# A nanobody against a WYL domain-containing protein

The nanobody covers a mixed surface on its target, a WYL domain-containing protein from Clostridiaceae. It lies along the target's N-terminal stretch, crosses largely nonpolar side chains on neighbouring strands, and reaches loops bearing charged and polar groups.

Target sequence: MEVLLTPIEVVATFTQDGRISPVRFRILRPDFGNETFFIHQITRRQRQRLGKKLIDIYTCKGRVQDYDRIFELKHEIHSGRWFLYRI

Starting nanobody: QVQLQESGGGLEQPGGSLRLSCATSGVSSSNAKRGWYRQAPGKQRELVATFIDVDEAYYADFVEGRFTISRDNAKNTVYLQMNGLRPEDTAVYYCHAFGFGSSRSRFGSYWGQGTQVTVSS

Numbering runs sequentially along each chain, not by an antibody scheme. All structures and binding effects here are computed, not measured.

Initially, the binder's framework Tyr37, Arg45, Leu47 and Trp111 hold target Glu2 and Val3. CDR1 meets target Leu4, Thr6 and Asp31, CDR2 meets target Leu5 and Arg81, and CDR3 lays phenylalanines across the strands and loops. Every swap is made in the binder.

## Trial 1: Asn31Asp + Tyr58Ser

Asn31 in CDR1 rests against target Asp31, and Tyr58 in CDR2 against target Leu5. The predicted takeaway for these swaps is that binding deteriorates. No reliable pose emerges. Like charges facing each other could be responsible, as could stripping an aromatic cover from the leucine.

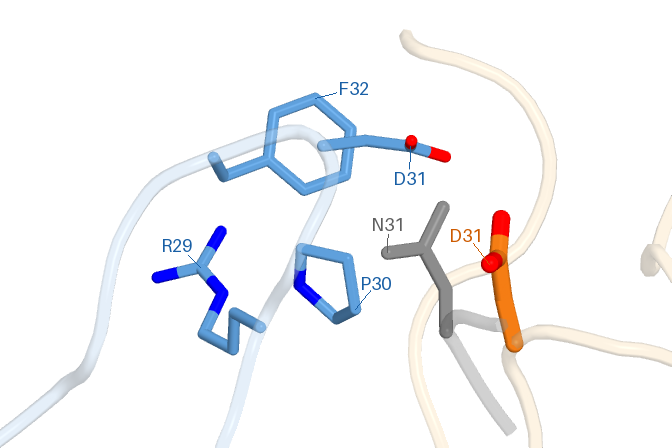
Asn31Asp laid onto the earlier pose near target Asp31, with the old side chain gray, the new one orange and target residues blue. The close-ups each come from a single predicted structure, whose polar contacts are dashed; the text counts only contacts that most of the models share.

## Trial 2: Lys33His + Ser103Met

Lys33 in CDR1 hydrogen-bonds to the backbone of target Leu4 and leans on Thr6, while Ser103 in CDR3 has no lasting partner. The pair yields a binder predicted to grip less firmly than the best design so far. Its placement is uncertain, but histidine may be too short to reach that backbone.

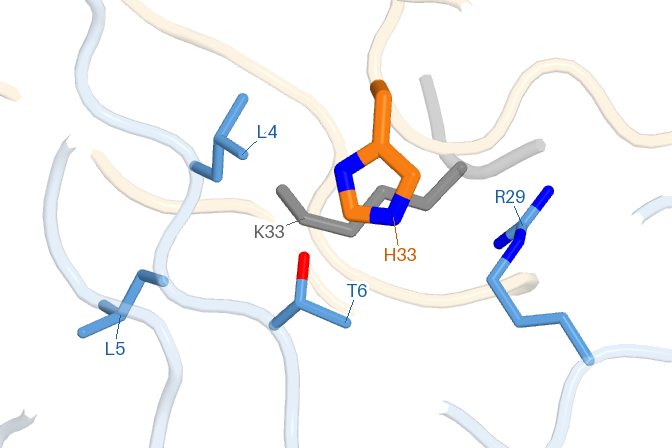
Lys33His beside target Leu4, Leu5 and Thr6.

## Trial 3: Ser30Ala + Arg106Glu

Ser30 in CDR1 hydrogen-bonds to target Asp31, and Arg106 in CDR3 lies against target Tyr67. If tested, this variant is expected to come out about level with the best design so far, and it is not kept. Ala30 touches target Pro30, Glu106 finds no partner, and binder Arg104 gains a salt bridge to target Glu35. Gains and losses may cancel.

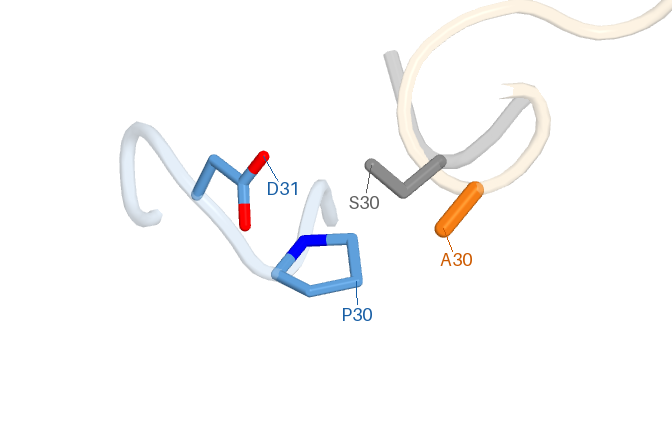
Ser30Ala beside target Pro30 and Asp31.

## Trial 4: Lys33Thr + Ile52Leu

These swaps replace the lysine bonded to target Leu4 and the CDR2 isoleucine resting on target Leu5. The computed outcome for binding is a decline, with no dependable pose. Threonine lacks lysine's reach, which may explain it, though leucine's different branching could also matter.

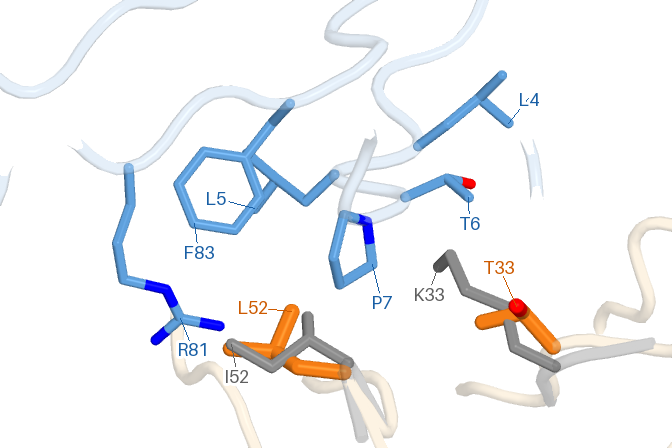
Lys33Thr + Ile52Leu laid onto the earlier pose near target Leu4, Leu5 and Thr6.

## Trial 5: Lys33Met + Phe107Ser

Alongside Lys33, at target Leu4 and Thr6, this trial changes Phe107 in CDR3, which contacts target Ile27, Val64 and Gln65 and makes a backbone hydrogen bond to the last. With these swaps, modelled binding is likely to be poorer. The pose is unresolved. Methionine keeps lysine's length without its amine, and serine offers little nonpolar surface, so either could be costly.

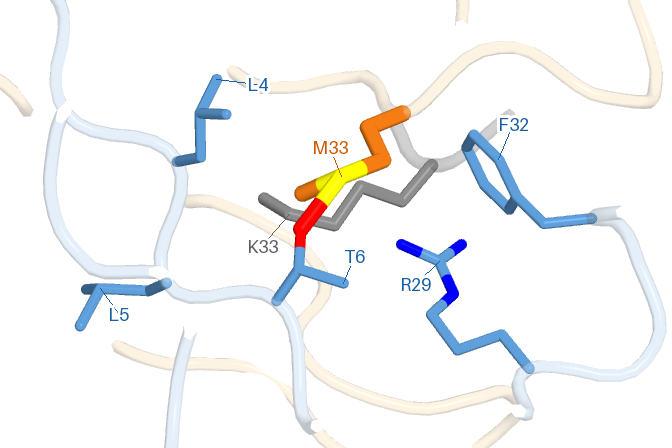
Lys33Met beside target Leu4, Leu5 and Thr6.

## Trial 6: Ser28Thr + Phe107Tyr

Ser28 in CDR1 only grazes target Asp31, whereas Phe107 sits against target Ile27, Val64 and Gln65. In the computational screen, the pair is predicted to weaken binding. No trustworthy pose shows why, but a hydroxyl at 107 may be unwelcome among nonpolar neighbours.

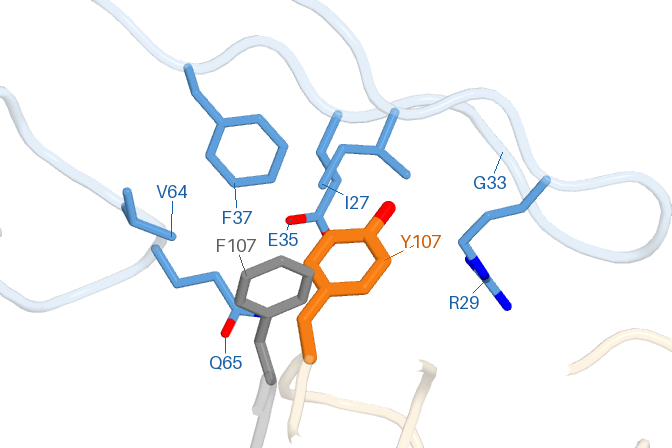
Phe107Tyr among target Ile27, Phe37, Val64 and Gln65.

## Trial 7: Ile52Thr + Phe98Glu

Ile52 touches target Leu5, and Phe98 in CDR3 covers target Leu4, Leu84 and Ile87. The takeaway here is that predicted binding deteriorates sharply, and the binder has no convincing placement. Both swaps put polar groups against hydrocarbon, and burying a carboxylate at 98 is plausibly the larger penalty.

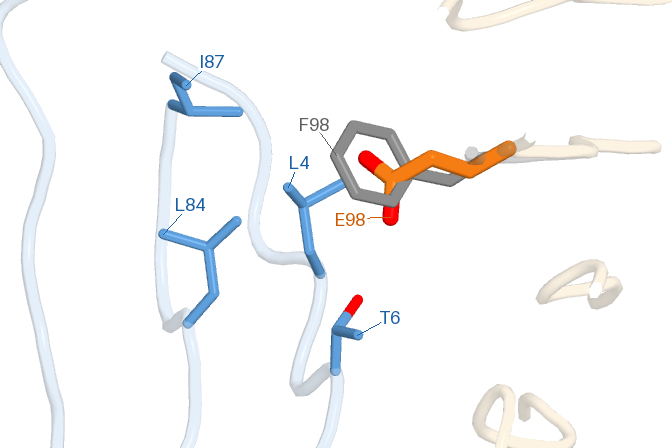
Phe98Glu laid onto the earlier pose near target Leu4, Leu84 and Ile87.

## Trial 8: Tyr58His + Phe107Leu

Tyr58 covers target Leu5, and Phe107 lies on target Ile27, Val64 and Gln65. The resulting binder is modelled to grip less firmly than the best design so far, still the starting one. Its pose is uncertain. Histidine may cover the leucine poorly, but the two swaps cannot be separated.

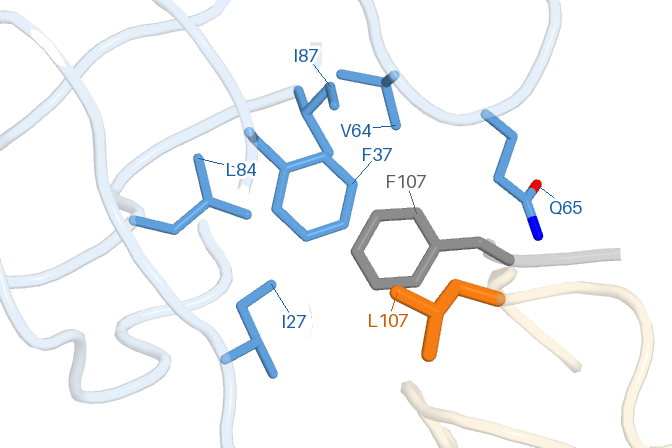
Phe107Leu laid onto the earlier pose near target Ile27, Phe37 and Val64.

## Trial 9: Asp53Tyr + Arg106Asn

Asp53 in CDR2 makes no stable contact, and Arg106 touches target Tyr67. If tested, this variant is expected to come out ahead of the best design so far, and both swaps are carried forward. Tyr53 settles on target Pro7 and Arg81, and binder Ile52 picks up target Phe83. Asn106 has no steady partner, so the likelier benefit is the new ring, which suits a proline and the long arginine side chain.

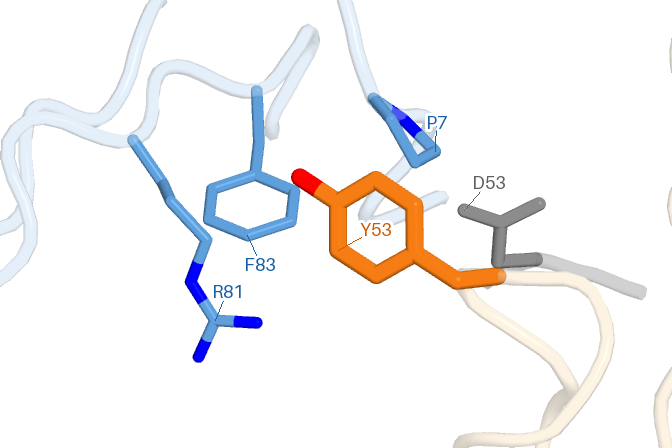
Asp53Tyr beside target Pro7, Arg81 and Phe83.

## Trial 10: Phe100Tyr + Gly101Pro

In CDR3, Phe100 now contacts target Arg29, Phe32 and Glu35, while Gly101 brushes Phe32. The predicted outcome of changing both is an improvement, and both are kept.

Tyr100 meets target Asp31, and Pro101 rests on target Asp31 and Phe32. Binder Arg104 reaches target Asp66 and Tyr67, and target Leu84 passes from Phe98 to Phe107. Proline may stiffen CDR3 in a useful shape, and tyrosine may suit this polar edge, but neither swap is isolated.

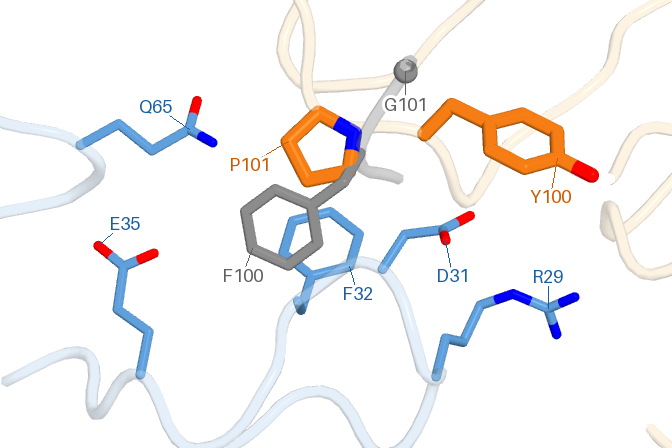
Phe100Tyr + Gly101Pro near target Arg29, Asp31, Phe32 and Glu35.

## Trial 11: Phe98Leu + Gly99Leu

Phe98 now spans target Leu4, Thr6, Ile27, Arg29 and Phe32, and Gly99 skims target Arg29, Asp31 and Phe32. With leucine at both positions, computed binding is likely to be much poorer.

Leu98 retains only target Leu4, and Leu99 finds no partner. The binder shifts: Tyr100 moves onto target Ile27 and Arg29, while Asn31 and Arg104 lose their holds on the target's loops. Leucine probably cannot replace the broad ring, and the loop may need glycine's compactness.

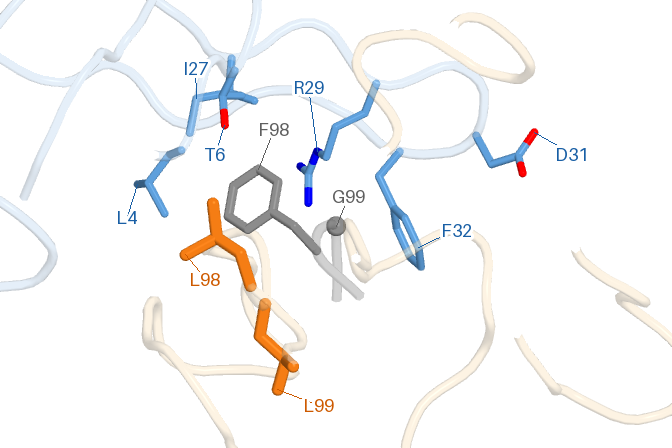
Phe98Leu + Gly99Leu near target Leu4, Thr6, Ile27 and Phe32.

## Trial 12: Ile52Phe + Glu56Trp

In CDR2, Ile52 touches target Leu5 and Glu56 forms a salt bridge with target Arg81. The screen predicts that these swaps greatly weaken binding, leaving no credible pose. Tryptophan cannot keep the charge pairing, and the added bulk may crowd the target's strands.

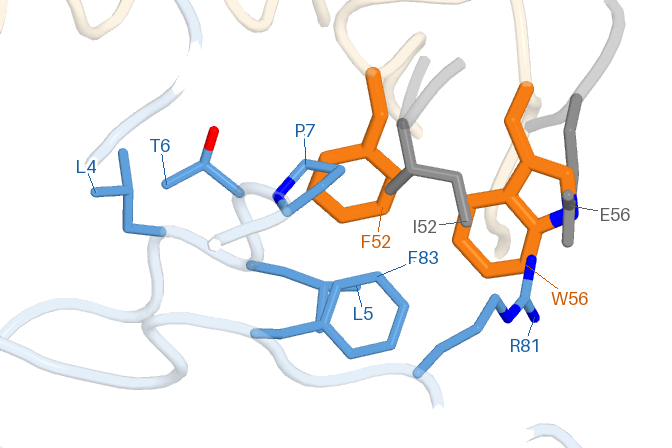
Ile52Phe + Glu56Trp laid onto the earlier pose near target Leu5, Arg81 and Phe83.

## Trial 13: Asn31Glu + Thr50Ser

Asn31 now makes a backbone hydrogen bond with target Arg29, and Thr50 in CDR2 has no regular contact. The modelled takeaway is that binding deteriorates badly. No firm pose is found. As in trial 1, an acid near target Asp31 may be repelled, though Thr50 could also support the binder's own structure.

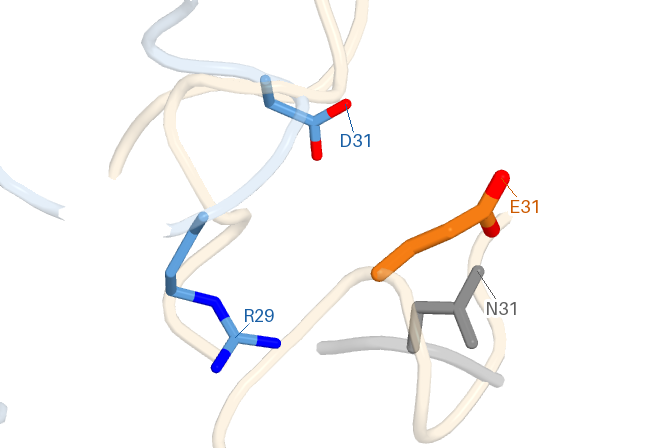
Asn31Glu laid onto the earlier pose near target Arg29 and Asp31.

## Trial 14: Asn31Thr + Tyr53Phe

Asn31 is bonded to target Arg29, and Tyr53 lies on target Pro7 and Arg81. These swaps yield a binder predicted to grip far less firmly than the best design so far, with no settled pose. Threonine is neutral, so repulsion cannot explain every result at 31. Asparagine's particular shape and amide may matter, or the loss may come from removing the Tyr53 hydroxyl.

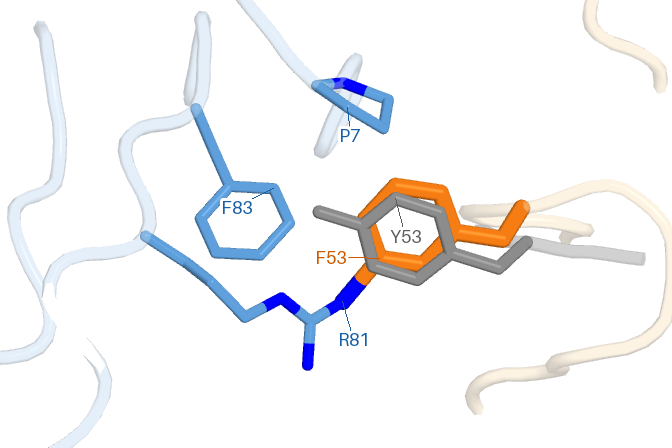
Tyr53Phe beside target Pro7, Arg81 and Phe83.

## Trial 15: Asn106Arg + Phe107Leu

Asn106 has no steady partner, while Phe107 now contacts target Ile27, Phe32, Phe37, Val64, Gln65, Leu84 and Ile87. If tested, the variant is expected to finish ahead of the best design so far, and both swaps are carried forward.

The pose shifts. The restored Arg106 rests on target Gln65 and forms a salt bridge with Asp66. Leu107 fits against target Ile27 and Phe37, with a backbone hydrogen bond to Gln65. Binder Asn31 trades target Arg29 for Asp31 and Phe32, Tyr53 gains target Phe83, and Phe98 releases target Ile27 and Phe32. The charge pair and a smaller side chain may together allow better seating. The same leucine appeared in trial 8, so that predicted loss may reflect Tyr58His or the earlier background.

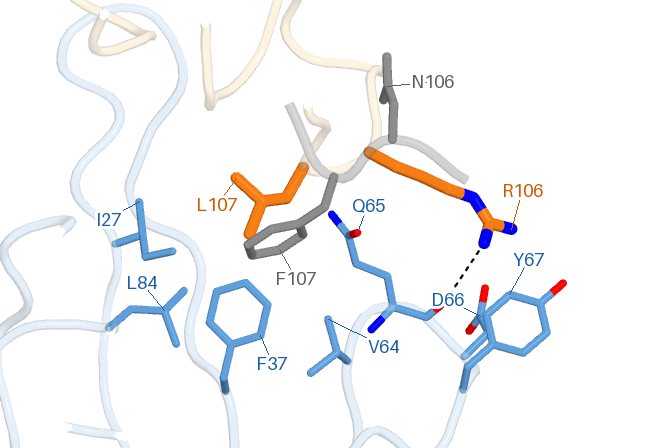
Asn106Arg + Phe107Leu near target Ile27, Phe37, Gln65 and Asp66.

## Trial 16: Pro101Gly + Arg104Ser

In this pose Pro101 only grazes target Phe32, and Arg104 has no lasting contact. The computed outcome of replacing them is a decline. Neither new residue engages the target. Binder Lys33 gains target Leu5 and Ser105 makes a backbone hydrogen bond with target Gln65, but Asn31 loses its hold on target Asp31. Local contacts explain little, though a looser CDR3 might unsettle neighbouring CDR1.

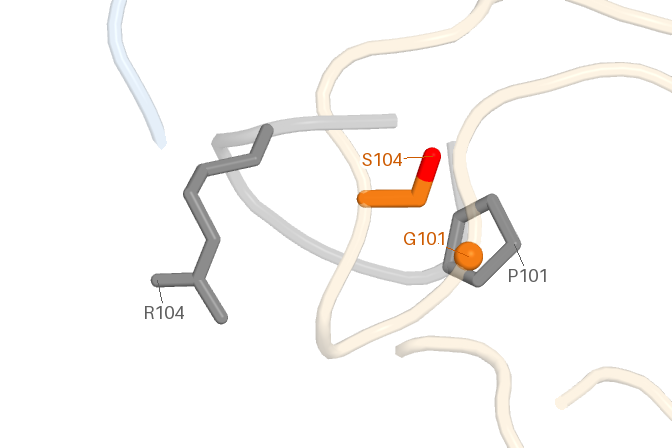
Pro101Gly + Arg104Ser, with no target residue close enough to be drawn.

## Trial 17: Phe98Gln + Arg106Tyr

Phe98 covers target Leu4, Thr6 and Leu84, while Arg106 touches target Gln65 and pairs with Asp66. With these swaps, predicted binding is likely to be far poorer.

Gln98 hydrogen-bonds to target Thr6 but leaves the leucines, and Tyr106 keeps target Gln65 without the salt bridge. Binder Asn31 and Tyr53 also lose target Phe32 and Phe83, respectively. The new hydrogen bond apparently cannot repay the lost nonpolar cover and charge pairing.

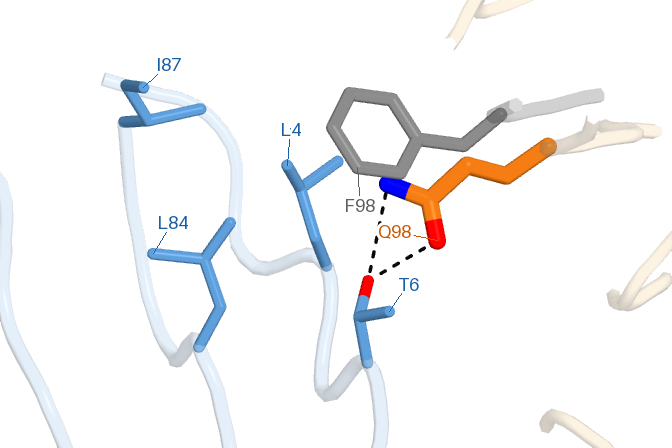
Phe98Gln beside target Leu4, Thr6, Leu84 and Ile87.

## What this target wants from a binder

The best design overall comes from trial 15. It carries Asp53Tyr + Phe100Tyr + Gly101Pro + Phe107Leu, with Arg106 restored, and is predicted to bind far better than the start, through a confidently modelled interface.

Final nanobody: QVQLQESGGGLEQPGGSLRLSCATSGVSSSNAKRGWYRQAPGKQRELVATFIYVDEAYYADFVEGRFTISRDNAKNTVYLQMNGLRPEDTAVYYCHAFGYPSSRSRLGSYWGQGTQVTVSS

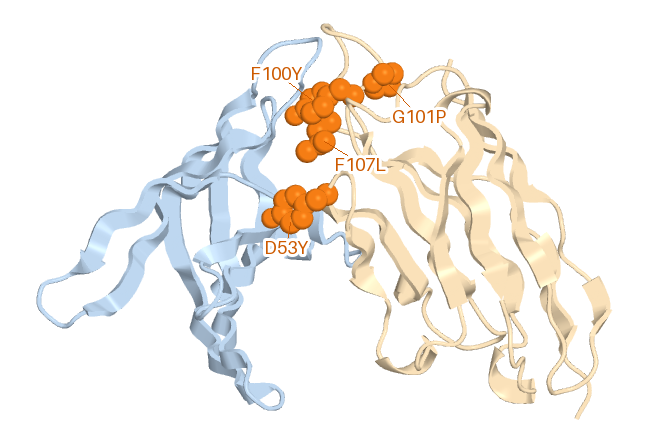
The final complex, target pale blue and binder pale orange, with side chains that differ from the start as orange spheres.

The predictions favor nonpolar cover over the target's strands: Phe98 on target Leu4, Thr6 and Leu84, Leu107 on target Ile27 and Phe37, Tyr53 and Ile52 around target Phe83, and Tyr58 on target Leu5.

Around this, they favor matched polar partners: Lys33 reaching the target Leu4 backbone, Asn31 bonding to target Asp31, Glu56 pairing with target Arg81, and Arg106 with target Asp66. Tyr100, which finally hydrogen-bonds to target Glu35, and Pro101 suit the loop around target Phe32. The framework contacts with target Glu2 and Val3 remain, but are never varied.

They disfavor smaller or polar residues at 98, hydroxyls at 107, acids at 31, loss of the lysine at 33, and extra bulk at 52, 56 or 99. Because every trial pairs its swaps, each single-position preference remains an inference.